User: How can a nanobody grip a patch of helices and loops where oily side chains sit among polar and charged ones? The target is a rhodanese domain-containing protein from Archaea.

Target sequence: MIKHWRATLKLLSSLGKSEEFEWSEITVDELFERVNSDQPPLLIDVRSPKEFNEGYGHLPNARSIPVLKIESHLEDLESFKEKEIVTMCPGGGLSLVAVDILEKAGFKDVKSLKGGTDLWHQSGYPTTIPNMDEGE

Starting nanobody: DVQLVESGGGVVQPGGSLRLSCVASGYTVSRLNVGWYRQAPGKEREKVAHILVDGSAYYADSAKGRFTISRDESKNTVYLQMNSLRPEDTAAYYCRAHRANSYPLYWGQGTLVTVSS

Here is the predicted structure of the unmutated complex.
Amino acid sequence: MIKHWRATLKLLSSLGKSEEFEWSEITVDELFERVNSDQPPLLIDVRSPKEFNEGYGHLPNARSIPVLKIESHLEDLESFKEKEIVTMCPGGGLSLVAVDILEKAGFKDVKSLKGGTDLWHQSGYPTTIPNMDEGE
Amino acid sequence: DVQLVESGGGVVQPGGSLRLSCVASGYTVSRLNVGWYRQAPGKEREKVAHILVDGSAYYADSAKGRFTISRDESKNTVYLQMNSLRPEDTAAYYCRAHRANSYPLYWGQGTLVTVSS
Repeated sequence: MIKHWRATLKLLSSLGKSEEFEWSEITVDELFERVNSDQPPLLIDVRSPKEFNEGYGHLPNARSIPVLKIESHLEDLESFKEKEIVTMCPGGGLSLVAVDILEKAGFKDVKSLKGGTDLWHQSGYPTTIPNMDEGE
Repeated sequence: DVQLVESGGGVVQPGGSLRLSCVASGYTVSRLNVGWYRQAPGKEREKVAHILVDGSAYYADSAKGRFTISRDESKNTVYLQMNSLRPEDTAAYYCRAHRANSYPLYWGQGTLVTVSS
């Protein structure tokens, strides 16, 4: 985690073009279009299981894989190496570390949700928690 | 299925006001996240405001201080009160909704707002 983040920051610093640099990020509006497409992305929520299951919940169909557990799940994710993957955390920072881990493991199309699950929820996009289904 | 019908658009002068209505049918508005979007000619569609199931309201920067979104559950309707209208507010306005915990979207047909002198 920390080691990968430092490498990412060092690369940005060495380029000297931070205003022109585009992170491997996707906006909440773009992701909403993608989840409603014919081939929706795999959604990986890297928050704690508590954050995933409580509060406003999580994006529907997201998988709960905390950032520190991603490496132990790489075999489970092997079939998605060529698929669109979006990682997310509350503010969009920690999920960039998840992008780095997955890219180094050979995943071809990984982006972090800009503004995270917090911005997604605040933008009026769907979330779910286990107990809400009783009202629907 | 959920159906949304917008109304209240029209032609107004700069500084004027309009209230848009979005009447929902097929589902109670109290269980929907509802938003207003607009699209000007040659522009991308943009969010203007939305209201969540819990009643929280959020606004785009262009709408803050001038527009108010509200919900009347007895009429199954969401309103957008637009004050201090400007020429750049000219657009087709669309109501959009989804159930709070699922992706399927419902759009209205749109109502045209023209702000010109």

Reply: It has to cover oily surface while giving any buried polar groups a partner. The structures and binding effects discussed here are computed predictions, not measurements. The starting design has no reliably modelled position on the target, and it serves as the current lead against which a swap is judged. Residues are numbered sequentially along each chain, not by an antibody scheme.

User: What does Tyr103→Phe do in the binder's CDR3 loop?

Reply: It is predicted to diminish binding. Phenylalanine keeps the aromatic ring but lacks the hydroxyl, which may matter, although neither version is placed firmly enough to identify a lost contact.

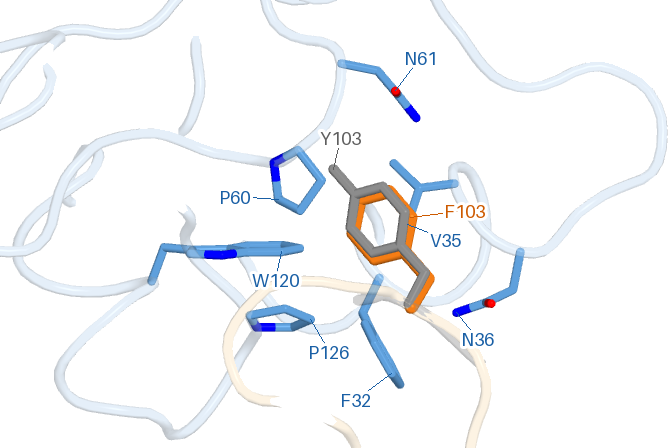
Tyr103→Phe near target Phe32, Pro60 and Trp120, with the old side chain gray, the new one orange and target residues blue. Here and below, any dashes link polar atoms that lie close in one sampled model; the text goes by what most predictions agree on, which may be fewer bonds.

User: How about Tyr103→Met together with Arg31→Ser in CDR1?

Reply: The pair is predicted to be damaging. It removes both a ring and a positive charge, but the docking remains uncertain and neither swap can be singled out.

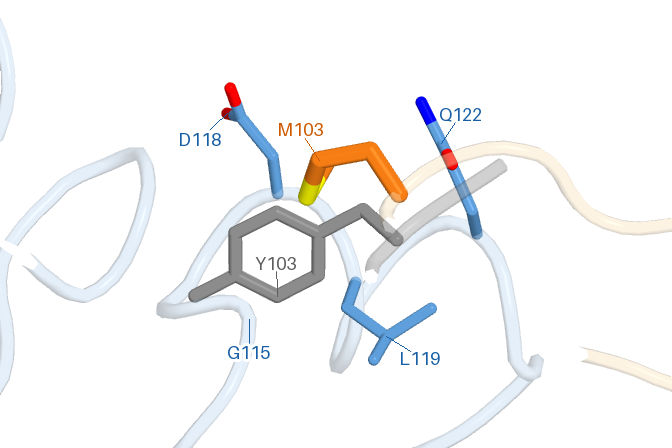
Tyr103→Met near target Asp118, Leu119 and Gln122, with the old binder laid onto the new pose.

User: And Tyr103→Leu alone?

Reply: Predicted binding falls. Leucine is hydrophobic but offers neither a flat face nor a hydrogen-bonding group. There is still no dependable structure to show which matters.

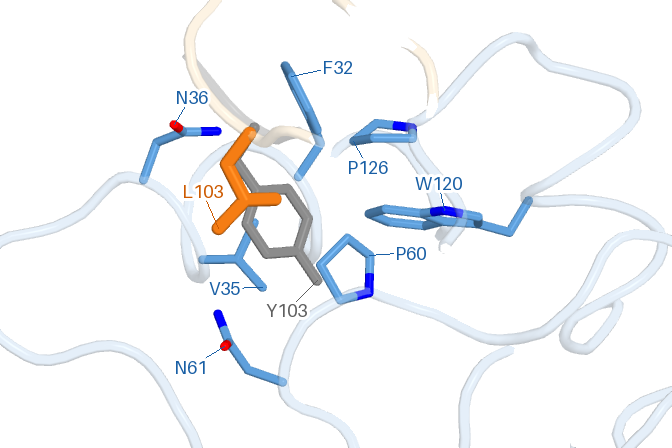
Tyr103→Leu near target Phe32, Val35, Pro60 and Trp120.

User: Does Tyr103→Ile behave differently?

Reply: This too is predicted to be damaging, with the binder's placement unresolved. Every replacement tried here fares worse, suggesting that tyrosine supplies something hydrophobicity alone does not.

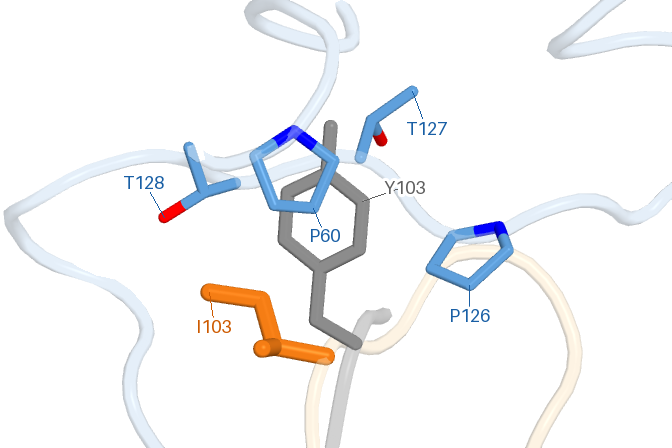
Tyr103→Ile near target Pro60, Pro126 and Thr127, with the old binder laid onto the new pose.

User: What happens with Asn33→Leu in CDR1 plus Leu52→Phe in CDR2?

Reply: Together they are predicted to diminish binding. A polar amide becomes oily and a branched chain becomes a ring, but no trustworthy contacts emerge to explain the result.

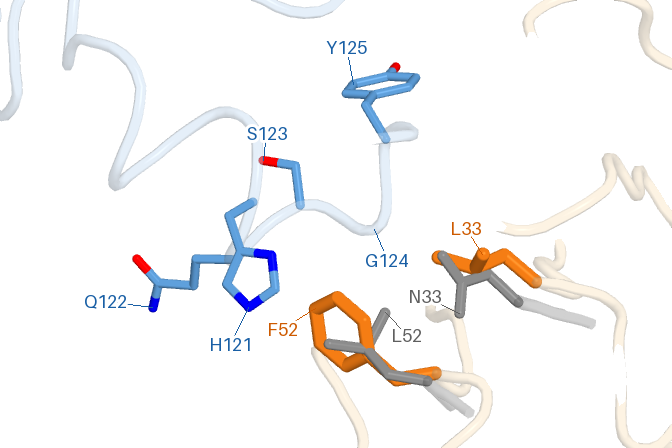
Asn33→Leu and Leu52→Phe beside the target stretch from His121 to Tyr125.

User: What about Leu52→Phe by itself?

Reply: It is predicted to be damaging on its own, so the preceding trial says little about Asn33→Leu. The ring may be too bulky, though the uncertain docking leaves that a guess.

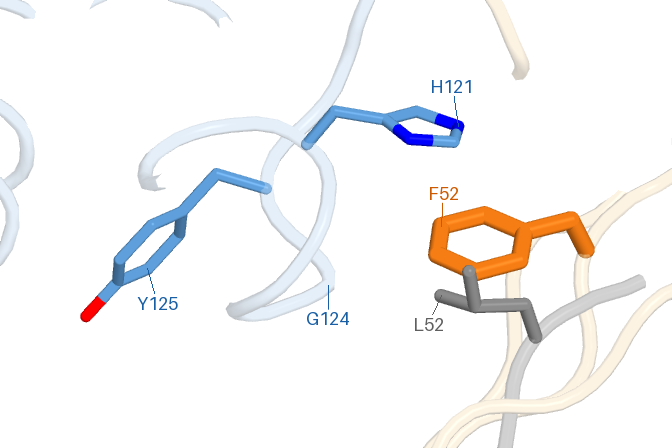
Leu52→Phe near target His121, Gly124 and Tyr125.

User: How do Ser102→Thr and Leu105→Ile fare in CDR3?

Reply: They are predicted to be tolerated, with essentially no change. Both keep their chemical character while adding a branch near the backbone, and the binder still finds no settled position. The starting design remains the current lead.

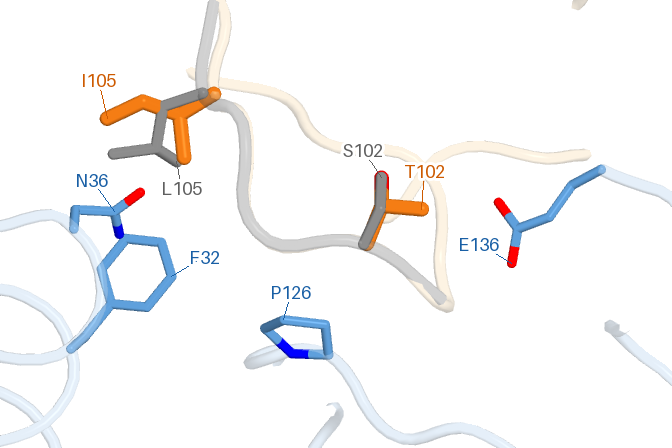
Ser102→Thr and Leu105→Ile near target Phe32, Asn36, Pro126 and Glu136.

User: What about Ala100→Gly, also in CDR3?

Reply: The swap is predicted to diminish binding. Glycine can make a loop floppier and costlier to order, a possible reason that these unreliable poses cannot confirm.

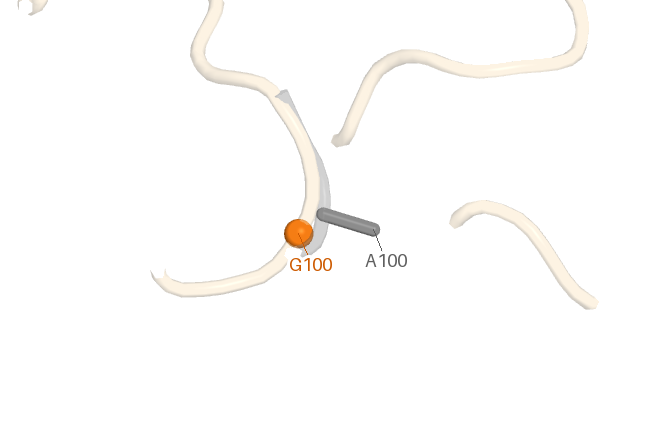
Ala100→Gly, with the old binder laid onto the new pose and no target residue close enough to draw.

User: What comes of Leu52→Ile in CDR2 with His98→Ile in CDR3?

Reply: This pair is predicted to boost binding greatly, and it becomes the current lead. The previously unplaced binder now has a defined interface. Its Ile52 rests against the target's His121, while Ile98 nestles among the target's Phe32, Tyr125 and Pro126. Those rings form a largely nonpolar surface, which plausibly suits isoleucine better than polar histidine. Since the swaps arrive together, neither can take sole credit.

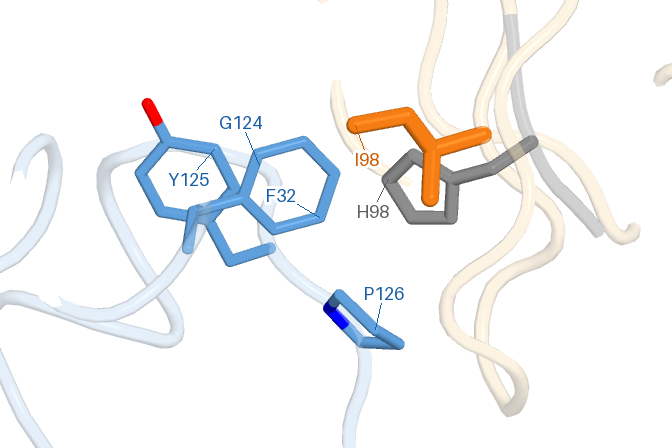
His98→Ile near target Phe32, Gly124, Tyr125 and Pro126.

User: With those in place, what does Leu105→Glu do in CDR3?

Reply: It is predicted to be advantageous, and Glu105 joins the current lead. Like the leucine, it lies against the target's Phe32. Elsewhere, binder Ile52 loses contact with target His121, and binder Tyr103 with target Phe32. The contacts do not explain the gain. Glutamate might touch the ring with its methylene groups while leaving its charge in water, but no salt bridge appears for it.

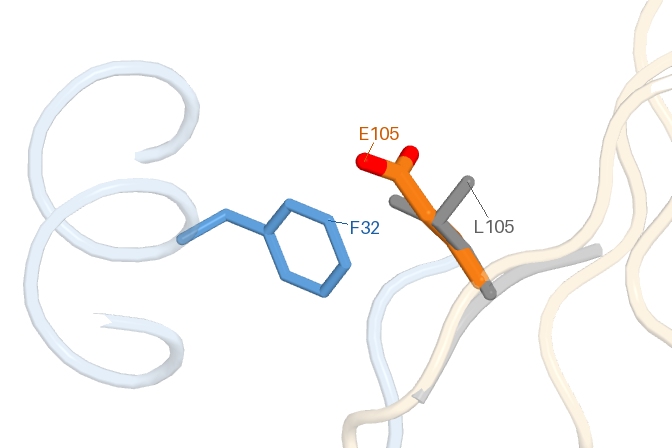
Leu105→Glu beside target Phe32.

User: And Arg31→Lys in CDR1?

Reply: This is predicted to be tolerated, leaving binding about level and the current lead unchanged. Arginine forms a salt bridge with the target's Asp133, whereas lysine keeps the charge but finds no lasting partner. The binder's Asn101 also comes away from target Thr128. The bridge seems to contribute little, perhaps because water competes well for exposed charges.

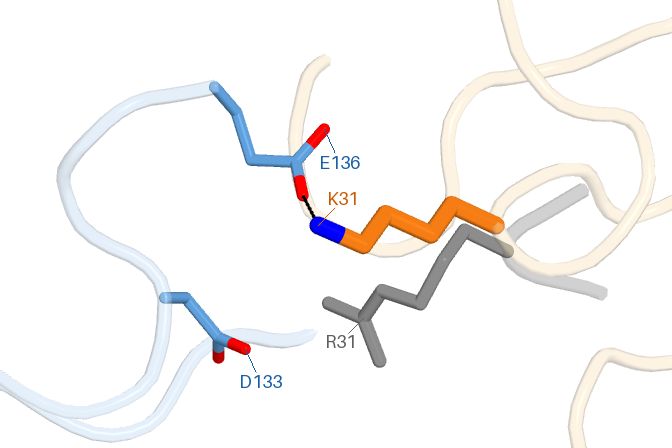
Arg31→Lys near target Asp133 and Glu136.

User: What is the effect of Tyr27→Lys in the same loop?

Reply: It is predicted to be severely damaging. Tyr27 hydrogen-bonds to the target's Glu136, and with lysine the whole binder loses its reliable placement. A positive charge might seem a natural match for glutamate, but the tyrosine ring may position the bonding group or support CDR1 in a way a flexible chain cannot.

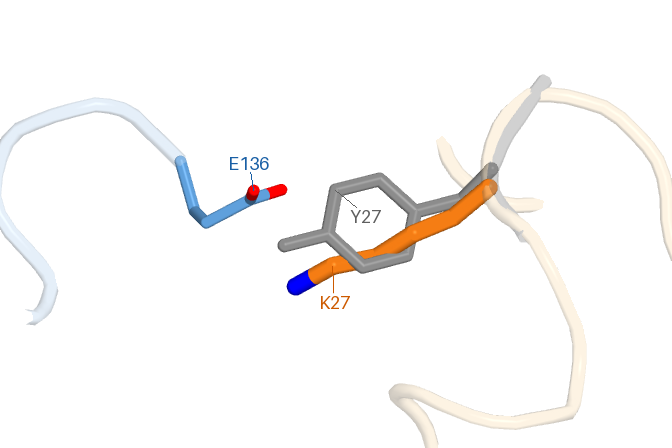
Tyr27→Lys near target Glu136, with the variant laid onto the earlier design's pose.

User: How does Ile98→Val compare with the current lead?

Reply: Valine is predicted to diminish binding. It still touches the target's Phe32 and Pro126 but no longer reaches Tyr125. Being one carbon shorter, it probably leaves this hydrophobic patch incompletely covered. This trial isolates position 98 and supports a real role for isoleucine there.

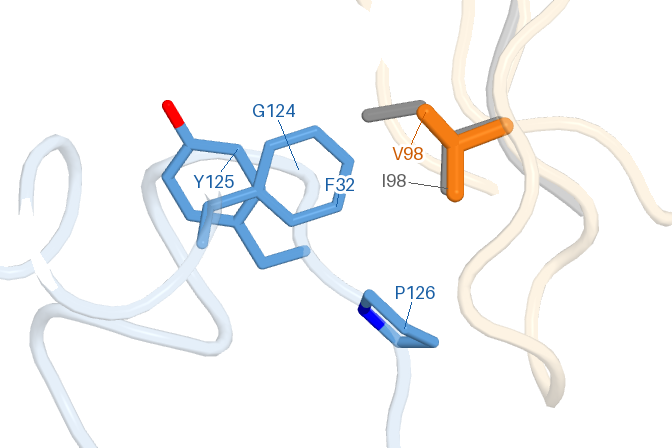
Ile98→Val near target Phe32, Tyr125 and Pro126.

User: What about Ile98→Leu combined with Asn33→Phe?

Reply: Predicted binding drops sharply, and the docking becomes uncertain. In the current lead, Asn33 sits against the target's Gly124 and hydrogen-bonds to its backbone, while Ile98 meets target Phe32, Tyr125 and Pro126. Phenylalanine's side chain cannot make that bond and may crowd the glycine, and leucine branches differently from isoleucine. Either swap, or both, could be responsible.

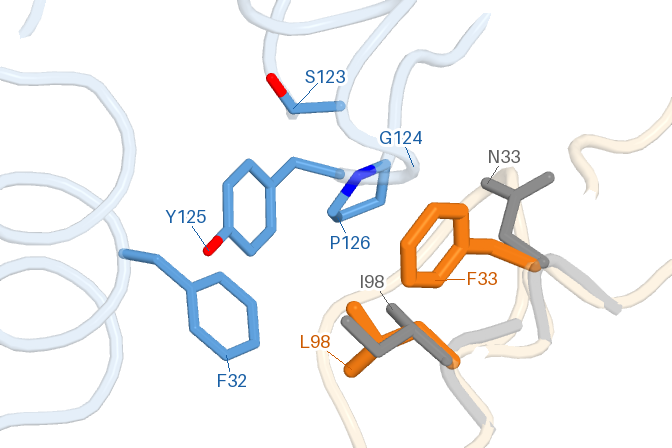
Ile98→Leu and Asn33→Phe near target Phe32, Gly124, Tyr125 and Pro126, with the variant laid onto the earlier design's pose.

User: What does His50→Tyr do in CDR2?

Reply: It is predicted to be heavily damaging. His50 hydrogen-bonds to the backbone of the target's Gln122 and Ser123 and leans on Ser123, whereas the tyrosine variant has no credible docked position. Tyrosine can form hydrogen bonds too, but its hydroxyl lies farther out on a larger ring. Backbone groups at a helix end have little freedom to adjust, so the longer residue probably fails to fit.

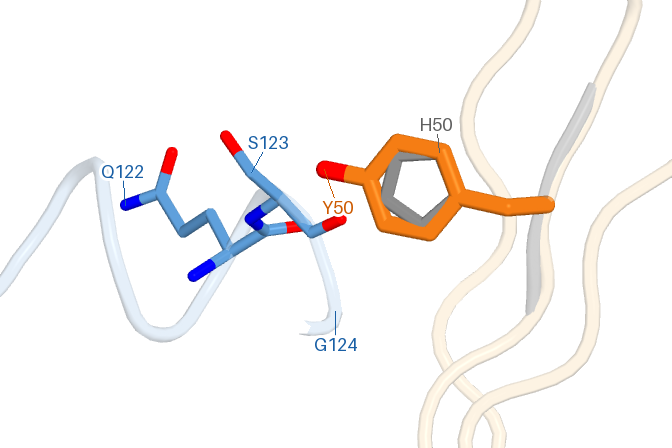
His50→Tyr near target Gln122, Ser123 and Gly124, with the variant laid onto the earlier design's pose.

User: And Glu105→Tyr in CDR3?

Reply: The swap is predicted to boost binding, and it is kept in the current lead. Tyrosine preserves the contact with the target's Phe32 and extends to Asn36, although binder Asn101 loses its contact with target Thr128. A broad ring with a polar tip plausibly suits this pairing of aromatic and amide side chains. Both glutamate and tyrosine improve on leucine, so this position may favor a side chain that can lie against the ring yet end in a polar group.

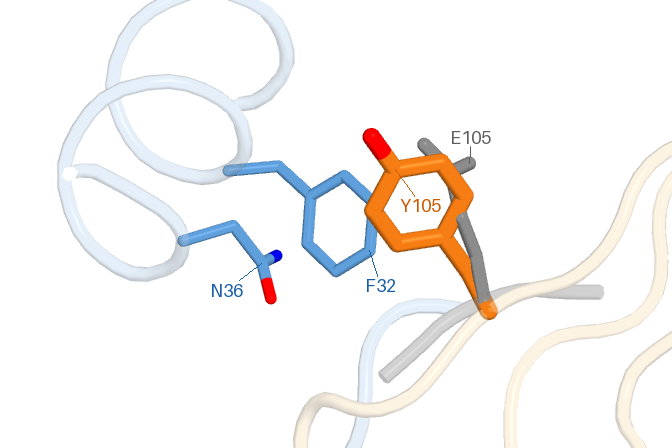
Glu105→Tyr beside target Phe32 and Asn36.

User: Which design is best overall?

Reply: The one carrying Leu52→Ile, His98→Ile and Leu105→Tyr, the last reached by way of glutamate. It is predicted to bind far better than the start, with a confidently modelled interface.

Final nanobody: DVQLVESGGGVVQPGGSLRLSCVASGYTVSRLNVGWYRQAPGKEREKVAHIIVDGSAYYADSAKGRFTISRDESKNTVYLQMNSLRPEDTAAYYCRAIRANSYPYYWGQGTLVTVSS

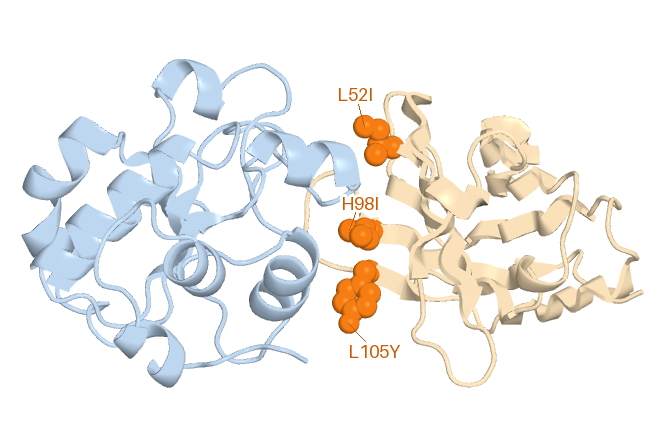
The whole final complex, with the target pale blue, the binder pale orange and side chains that differ from the start as orange spheres.

User: So what does this target want from a binder?

Reply: The predictions favor close-fitting nonpolar contacts beside hydrogen bonds to the target's backbone. In CDR3, they favor isoleucine at 98 against target Phe32, Tyr125 and Pro126, and tyrosine at 105 against target Phe32 and Asn36. Binder Tyr103 lies against target Val35, Pro60, Trp120 and Pro126 and hydrogen-bonds to the Pro60 backbone, which may explain the early preference for tyrosine. Binder Ala100 pairs backbone to backbone with target Thr127, and binder Asn101 hydrogen-bonds to target Asp133.

Along the target's backbone from Gln122 to Gly124, the predictions favor compact polar residues, namely the binder's His50 and, less certainly, Asn33. Binder Ile52 touches target His121. The binder's framework Lys47 bonds to the backbone of target Ser123 and its Tyr58 rests on target Gln122, though neither is varied in these trials. Binder Tyr27 appears worth keeping even though its bond to target Glu136 is not among the final contacts, while position 31 accepts arginine or lysine.

The predictions argue against valine at binder position 98, tyrosine at 50, lysine at 27, and the pairing of Phe33 with Leu98. On the weaker evidence of the poorly placed starting design, they also disfavor phenylalanine at 52, glycine at 100, and trading Tyr103 for a purely hydrophobic side chain.